Shaping an antibody against TdcF

How do you grip a surface where acids, arginines and hydrophobic side chains sit side by side? That is the problem posed by this largely helical site on the reactive intermediate deaminase TdcF from Bacteroidota. Every charge a binder covers loses contact with water and needs something in return. All structures and binding effects here are computed, and none is measured.

Target: MKHKILTEKAPQPSGNYSQAIQVENLVFISGQLPIKDNILLLDDHHNACRQCLENISNICIAAGGTINDIVKLNVYYTDVNYSIALDEVITEFFEAPFPARIRLGVTVISKGAKIEIDAIMCKKK

Starting antibody Fv: VH: QVQLVQSGAEVKKPGASVKVSCKASGYTFTSYSINWVRQAPRQGLEWMGMIFPSTGVARYAQKFKDRVTMTRDTSTSTVYMELSSLRSEDTAVYYCARFPWYITEKDGRDYWGQGTLVTVSS VL: DIVMTQTPLSLSVTPGQPASISCRSSESLESDDGFNYLYWYLHKPGQPPQLLIYLASNRASGVPDRFSGSGSGTDFTLKISRVEAEDVGVYYCMQRRGGRYTFGGGTKVEIK

In silico complex, binder last:
Amino acid sequence: MKHKILTEKAPQPSGNYSQAIQVENLVFISGQLPIKDNILLLDDHHNACRQCLENISNICIAAGGTINDIVKLNVYYTDVNYSIALDEVITEFFEAPFPARIRLGVTVISKGAKIEIDAIMCKKK
Amino acid sequence: QVQLVQSGAEVKKPGASVKVSCKASGYTFTSYSINWVRQAPRQGLEWMGMIFPSTGVARYAQKFKDRVTMTRDTSTSTVYMELSSLRSEDTAVYYCARFPWYITEKDGRDYWGQGTLVTVSS
Amino acid sequence: DIVMTQTPLSLSVTPGQPASISCRSSESLESDDGFNYLYWYLHKPGQPPQLLIYLASNRASGVPDRFSGSGSGTDFTLKISRVEAEDVGVYYCMQRRGGRYTFGGGTKVEIK
């Protein structure tokens, strides 16, 4: 049985998808763009990375946990400097053991974003 | 122009604490971590830790984690490093720094404060 | 924490001759983005450390092209093609992978 997770503290889904879906103790979080208050952050690599993780963190809280419950990150970027900035910013939100991760350079991200991060959360029971 | 300006030299007795300030200007203060590095006489460089001004989160080197506290004040764009339970081996020059995190030649530089001499003597 | 080992501990170099400094890490400094998070610094007495090389092989702004960095994984080298008097000081490698940084022990370079 899947359950919808939704918080006003992260960007609202704008299409045929959910902000996050919980199945048992796993929460699948949609791709988070660096959007705050409906404004896309483009000018600062660190702040864009940070905003993606803040949106994920707020969704984790809405699901009944914290960002420390993330077990997987998928990272997509169009500019390699976002990937480099992320290595610093990741230590702001996580300590060892770090989530499993993949990072991929891509041609385009929606709305002209330069970075997007999705995640899988595993809630404690 | 990016600038990091530190507080002045201090003389302390063993067992005391010292708090060194580092005021940042010329960039968006909350975008980058600020690192603290020290060098004792005839010793190498030691990284002490860093602080993320956006959240106030700090990460400390294992050697210092029980004695160091890093804080910030976003209204004054200032970070602080406080080292407690001072010993004579803590006599050193303490630096704050902003390190680069990109690959472009334009952005391939770091910025350091001028250094703060802390002398611990009885 | 990642241990950084530099060799040699000191070099005495005739002006105009090359110098080479080695740095070895206890763990790979390569991240899943393919970059090696290894940095080279020069520290002169009375001055803050000066960044020479970032991400193993990129010269920092304003650094002469006689400085070059190479290596990957756990083994890295800084080369000075022709040592000048202004190059005197202590050279450090530094790793910035994994959230806690460490410096190598340093290599003192002197003119003989």

Numbering runs sequentially along each chain. Antibody residues are marked heavy or light, and unmarked residues belong to the target. Each variant is built on and compared with the reference, the best design so far.

Problem: Heavy W101, in CDR-H3, rests against H46, I84 and E88 and hydrogen-bonds to E88. Claim: heavy W101M is predicted to bind better than the reference. Agree or disagree?

Solution: Disagree; it is predicted to bind worse. Methionine keeps only the packing against E88, probably because it lacks tryptophan's broad ring and NH donor.

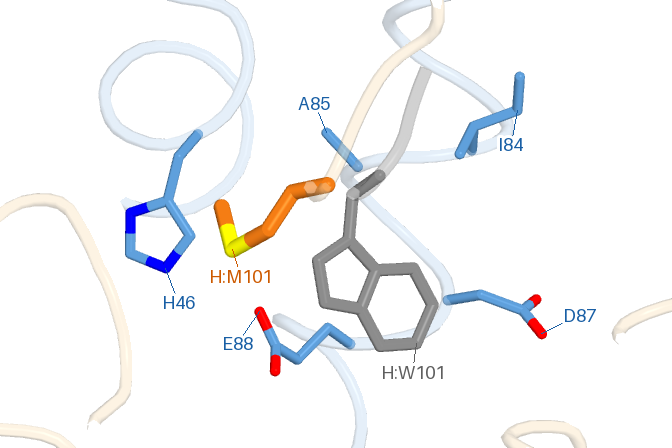
Heavy W101M beside H46, I84 and E88, with the old side chain gray, the new one orange and target residues blue. Only one of the repeated predictions is pictured each time, with dashes for its possible hydrogen bonds; only those that persist from model to model count as bonds in the text.

Problem: Heavy T55, in CDR-H2, leans on E92 and hydrogen-bonds to it. Does heavy T55S disrupt the modelled association?

Solution: No, predicted association is promoted, and this becomes the reference. Serine keeps the hydrogen bond without the packing, so threonine's methyl group may be unhelpful beside the carboxylate.

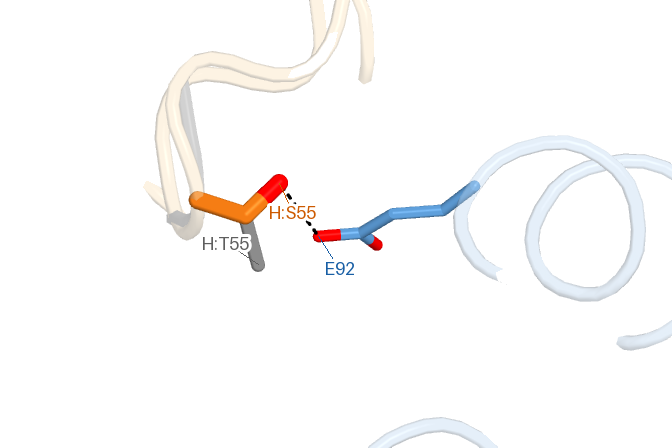
Heavy T55S beside E92.

Problem: Heavy R59 pairs with E95 and hydrogen-bonds to the backbone of T91 and E92, while light D32 pairs with R101 and R103. Is heavy R59H + light D32Q predicted to be affinity-enhancing, affinity-reducing or affinity-neutral?

Solution: Strongly affinity-reducing, by prediction. The variant cannot be placed reliably on the target. Lost charge pairing is a plausible cause, though neither edit is isolated.

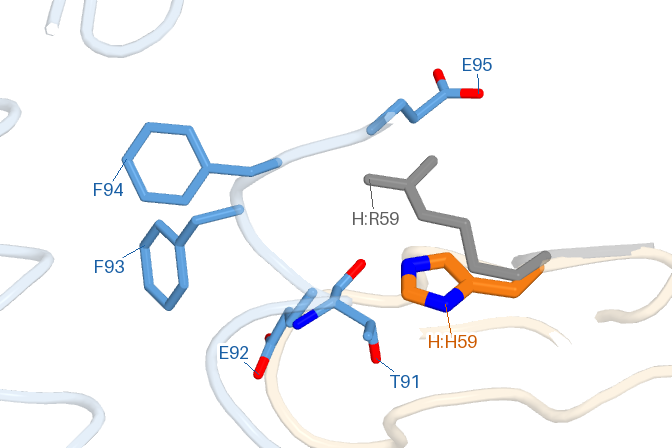
Heavy R59H laid onto the reference's pose, near T91, E92 and E95.

Problem: Heavy T28 grazes D44 and N47, and heavy F52 lies across E88, T91 and E92. Would ordering heavy T28E + heavy F52L give me a better predicted binder?

Solution: No, a far worse one is expected, and its binding geometry is uncertain. Leucine may cover the helix less well than a flat ring, or the new glutamate may repel D44.

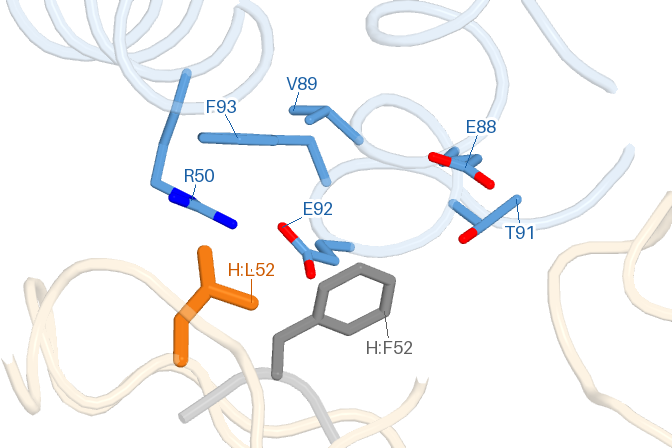
Heavy F52L near E88, T91 and E92.

Problem: Heavy I103, in CDR-H3, sits against I84, and its backbone hydrogen-bonds to N81. Does predicted binding get worse or better with heavy I103S?

Solution: Worse, most likely. Serine only brushes N81, suggesting that hydrophobic contact with I84 also holds the loop's backbone in place.

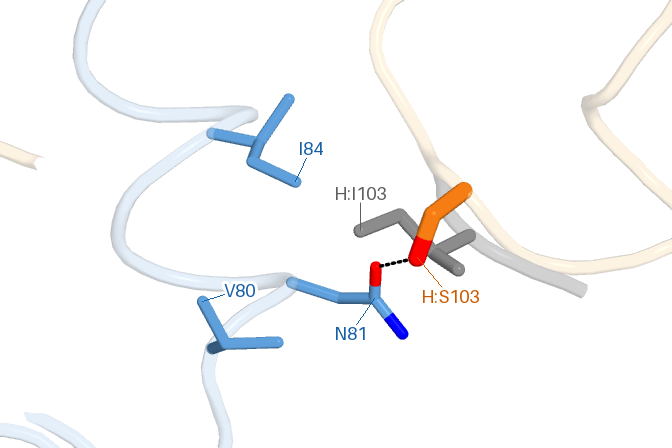
Heavy I103S near V80, N81 and I84.

Problem: Heavy S54 hydrogen-bonds to R50 and E92, and light S31 to R101 and R103. Claim: heavy S54R + light S31N improves predicted binding. Agree or disagree?

Solution: Disagree; modelled binding is worse. Heavy R54 forms a salt bridge with E54 but approaches K36 and R50, which may repel it. Light N31 hydrogen-bonds to D87 and R101, while heavy W101 loses its packing against D87.

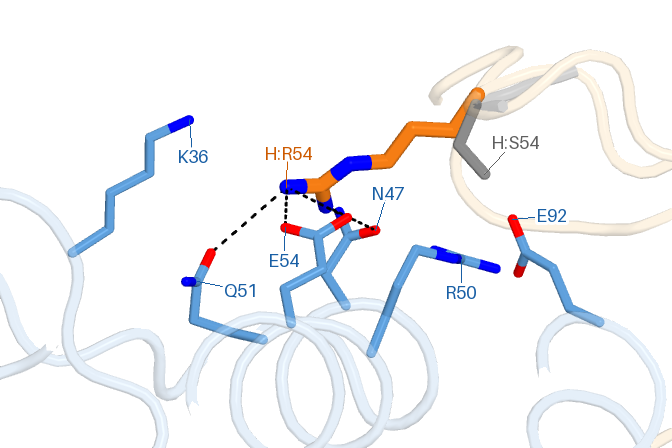
Heavy S54R among K36, R50, E54 and E92.

Problem: Light S31, in CDR-L1, reaches the strand residues R101 and R103. Does light S31N alone disrupt the modelled association?

Solution: No, predicted association is essentially unaffected, and the reference stays. Asparagine exchanges R103 for D87 as a hydrogen-bond partner, apparently an even trade. That points to heavy S54R as the previous variant's liability.

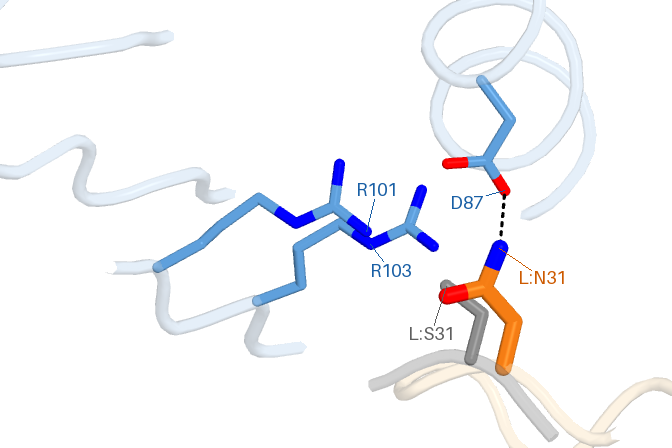
Light S31N beside D87, R101 and R103.

Problem: Light L55 skims I84, and light Y101 scarcely reaches E88. How would you categorise the predicted effect of light L55Q + light Y101R?

Solution: Affinity-reducing in the model. Light Q55 still skims I84. Light R101 and light R96 gain salt bridges to E88, and heavy Y102 settles against I84. However, heavy W101 loses its packing on I84, heavy Y32 its packing on H46, and heavy S31 its backbone bond to R50. The rearrangement seems to cost more than it returns.

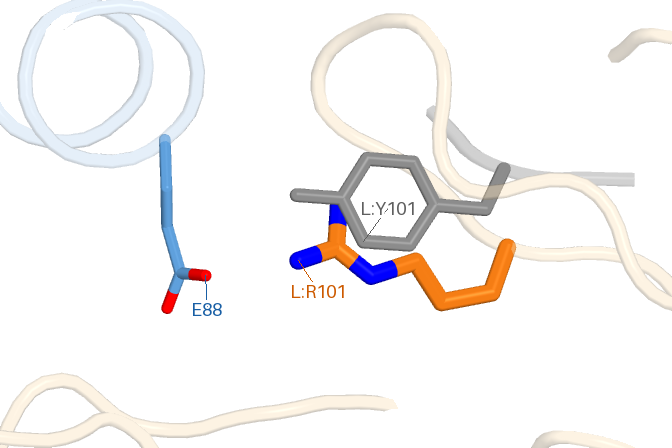
Light Y101R beside E88.

Problem: Heavy Y32 rests on H46, and heavy S54 hydrogen-bonds to R50 and E92. Would ordering heavy Y32N + heavy S54Y give me a better predicted binder?

Solution: No, an equivalent one is expected, so the reference stays. Heavy N32 only grazes H46 and E88, while heavy Y54 lies against R50 and E54 and hydrogen-bonds to the latter. A loss and a gain may cancel.

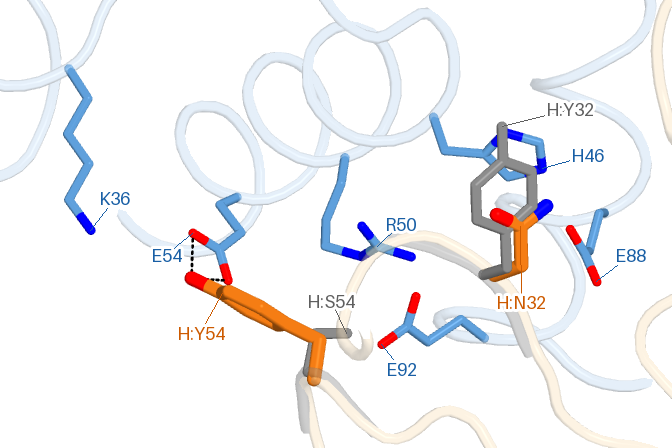
Heavy Y32N + heavy S54Y near H46, R50, E54 and E88.

Problem: Heavy S31 hydrogen-bonds to D44, N47 and, through its backbone, R50. Light D33 pairs with R103 but sits near the like-charged D87. Does predicted binding get worse or better with heavy S31R + light D33T?

Solution: Worse, most likely. Heavy R31 pairs with D44, but light T33 hardly reaches R103. Heavy Y32 also loses packing on H46, and heavy S33 and heavy F52 lose contacts with E88. The new salt bridge probably cannot cover these losses.

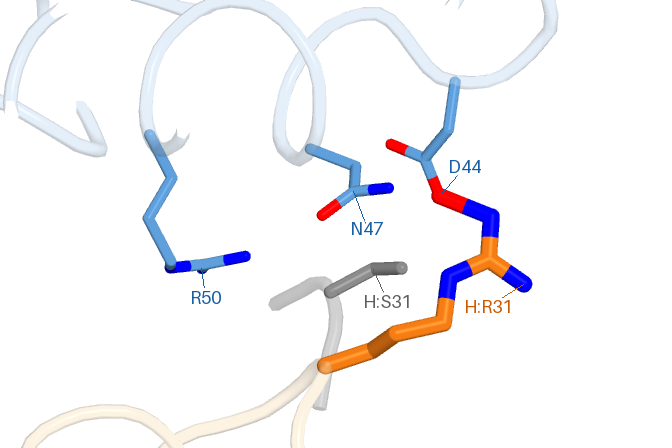
Heavy S31R near D44, N47 and R50.

Problem: Heavy W101 spans H46, I84, D87 and E88 in the reference. Claim: heavy W101H is a better predicted binder. Agree or disagree?

Solution: Disagree; it is predicted to bind worse. Histidine keeps the E88 hydrogen bond and lies against A85 and E88, but gives up the other packing, and nearby contacts shift. The hydrogen bond seems insufficient without the larger ring.

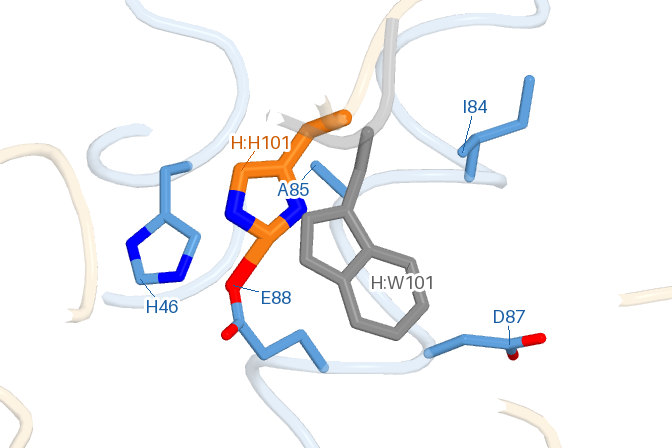
Heavy W101H near H46, I84, A85 and E88.

Problem: In CDR-H3, heavy Y102 hydrogen-bonds to H45 and nestles against H45, H46 and N81, while heavy E105 makes no lasting target contact. Does heavy Y102E + heavy E105P disrupt the modelled association?

Solution: No, predicted association is promoted, and both edits join the reference. Heavy E102 only brushes H45, H46, N81 and I84, and heavy P105 has no steady partner, so the contacts do not explain the gain. Proline might stiffen the loop, but neither edit is tested alone.

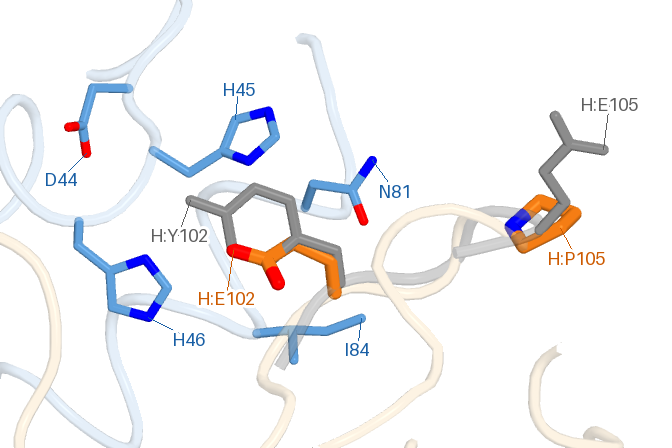
Heavy Y102E + heavy E105P, with H45, H46, N81 and I84.

Problem: Heavy W101 now covers I84, D87 and E88, still hydrogen-bonding to E88. Is heavy W101K predicted to enhance affinity, reduce it or leave it alone?

Solution: It sharply reduces predicted affinity. Lysine instead pairs with D44 and rests on H46. Heavy V57 and heavy E102 gain contacts, while heavy S31 and heavy S54 lose hydrogen bonds. As with methionine and histidine, giving up the ring's coverage of I84 probably matters.

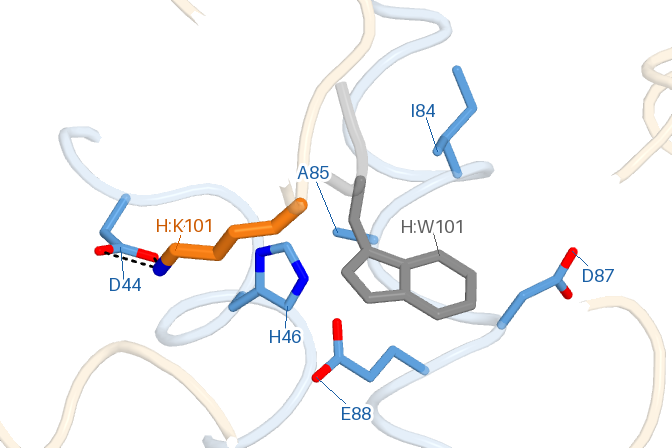
Heavy W101K near D44, H46, I84 and E88.

Problem: Heavy S31, in CDR-H1, hydrogen-bonds to D44, N47 and R50, while light R97, in CDR-L3, has no consistent target contact. Would ordering heavy S31Y + light R97G give me a better predicted binder?

Solution: Yes, a better one is expected, and it becomes the reference. Heavy Y31 spreads over D43, D44 and N47, hydrogen-bonds to D43 and keeps the backbone bond to R50. Heavy Y32 gains a hydrogen bond to D44. The wider coverage may help, although light G97 could contribute indirectly.

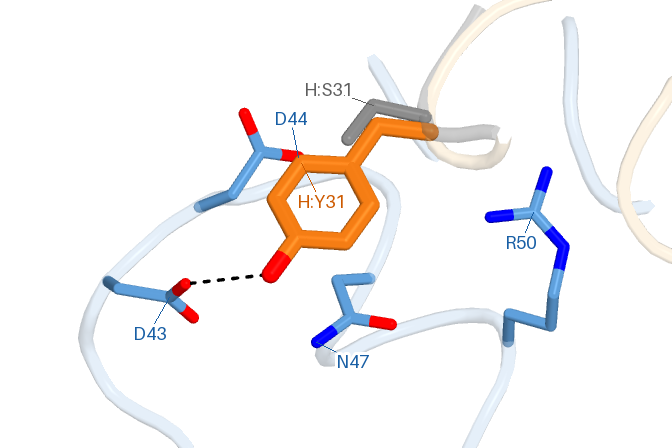
Heavy S31Y near D43, D44, N47 and R50.

Problem: Heavy T30 just reaches R50, and light G99 grazes T91 and F98. Does predicted binding get worse or better with heavy T30E + light G99L?

Solution: Far worse, most likely. Heavy E30 still only brushes R50, while light L99 presses against T91 and F98. Light Y37 gains a hydrogen bond to D87, but heavy S33 loses its backbone bond to E88 and light D33 its bond to S83. Replacing glycine might strain the loop, though the contacts do not clearly explain so large a drop.

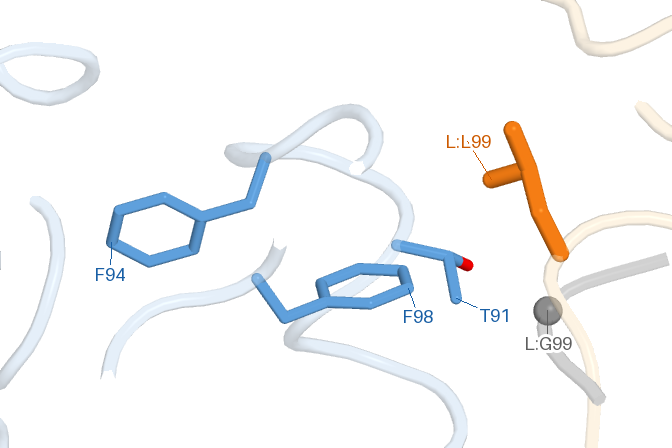
Light G99L near T91, F94 and F98.

The best design overall carries heavy S31Y + heavy T55S + heavy Y102E + heavy E105P + light R97G. It is predicted to bind far better than the start, with a confidently modelled interface.

Final design: VH: QVQLVQSGAEVKKPGASVKVSCKASGYTFTYYSINWVRQAPRQGLEWMGMIFPSSGVARYAQKFKDRVTMTRDTSTSTVYMELSSLRSEDTAVYYCARFPWEITPKDGRDYWGQGTLVTVSS VL: DIVMTQTPLSLSVTPGQPASISCRSSESLESDDGFNYLYWYLHKPGQPPQLLIYLASNRASGVPDRFSGSGSGTDFTLKISRVEAEDVGVYYCMQRGGGRYTFGGGTKVEIK

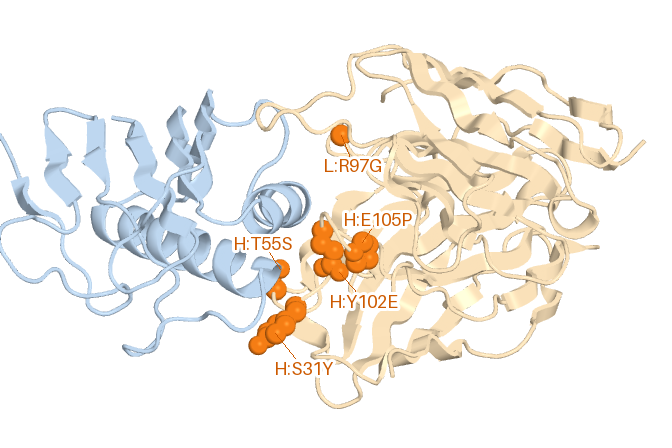
The final complex, with the target pale blue, the binder pale orange and side chains that differ from the start as orange spheres.

So what does TdcF want? Along the helix from I84 to E92, the predictions favor broad, nonpolar side chains: tryptophan at heavy 101, isoleucine at heavy 103 and, on evidence from a paired edit, phenylalanine at heavy 52. Beside E92 they favor a small hydroxyl donor, serine, at heavy 55.

Around that core, the favored design matches charges, with heavy R59 and light R100 facing E95, and light D32 and light D33 facing the strand's arginines. Tyrosines at heavy 31 and 32 cover the stretch from D43 to N47. Heavy E102 with heavy P105, and heavy Y31 with light G97, are supported only as pairs.

The predictions argue against shrinking the core side chains, removing matched charges, or placing arginine at heavy 54 near K36 and R50, and they suggest caution about replacing light G99. A new salt bridge is not enough here when it comes at the expense of existing packing and hydrogen bonds.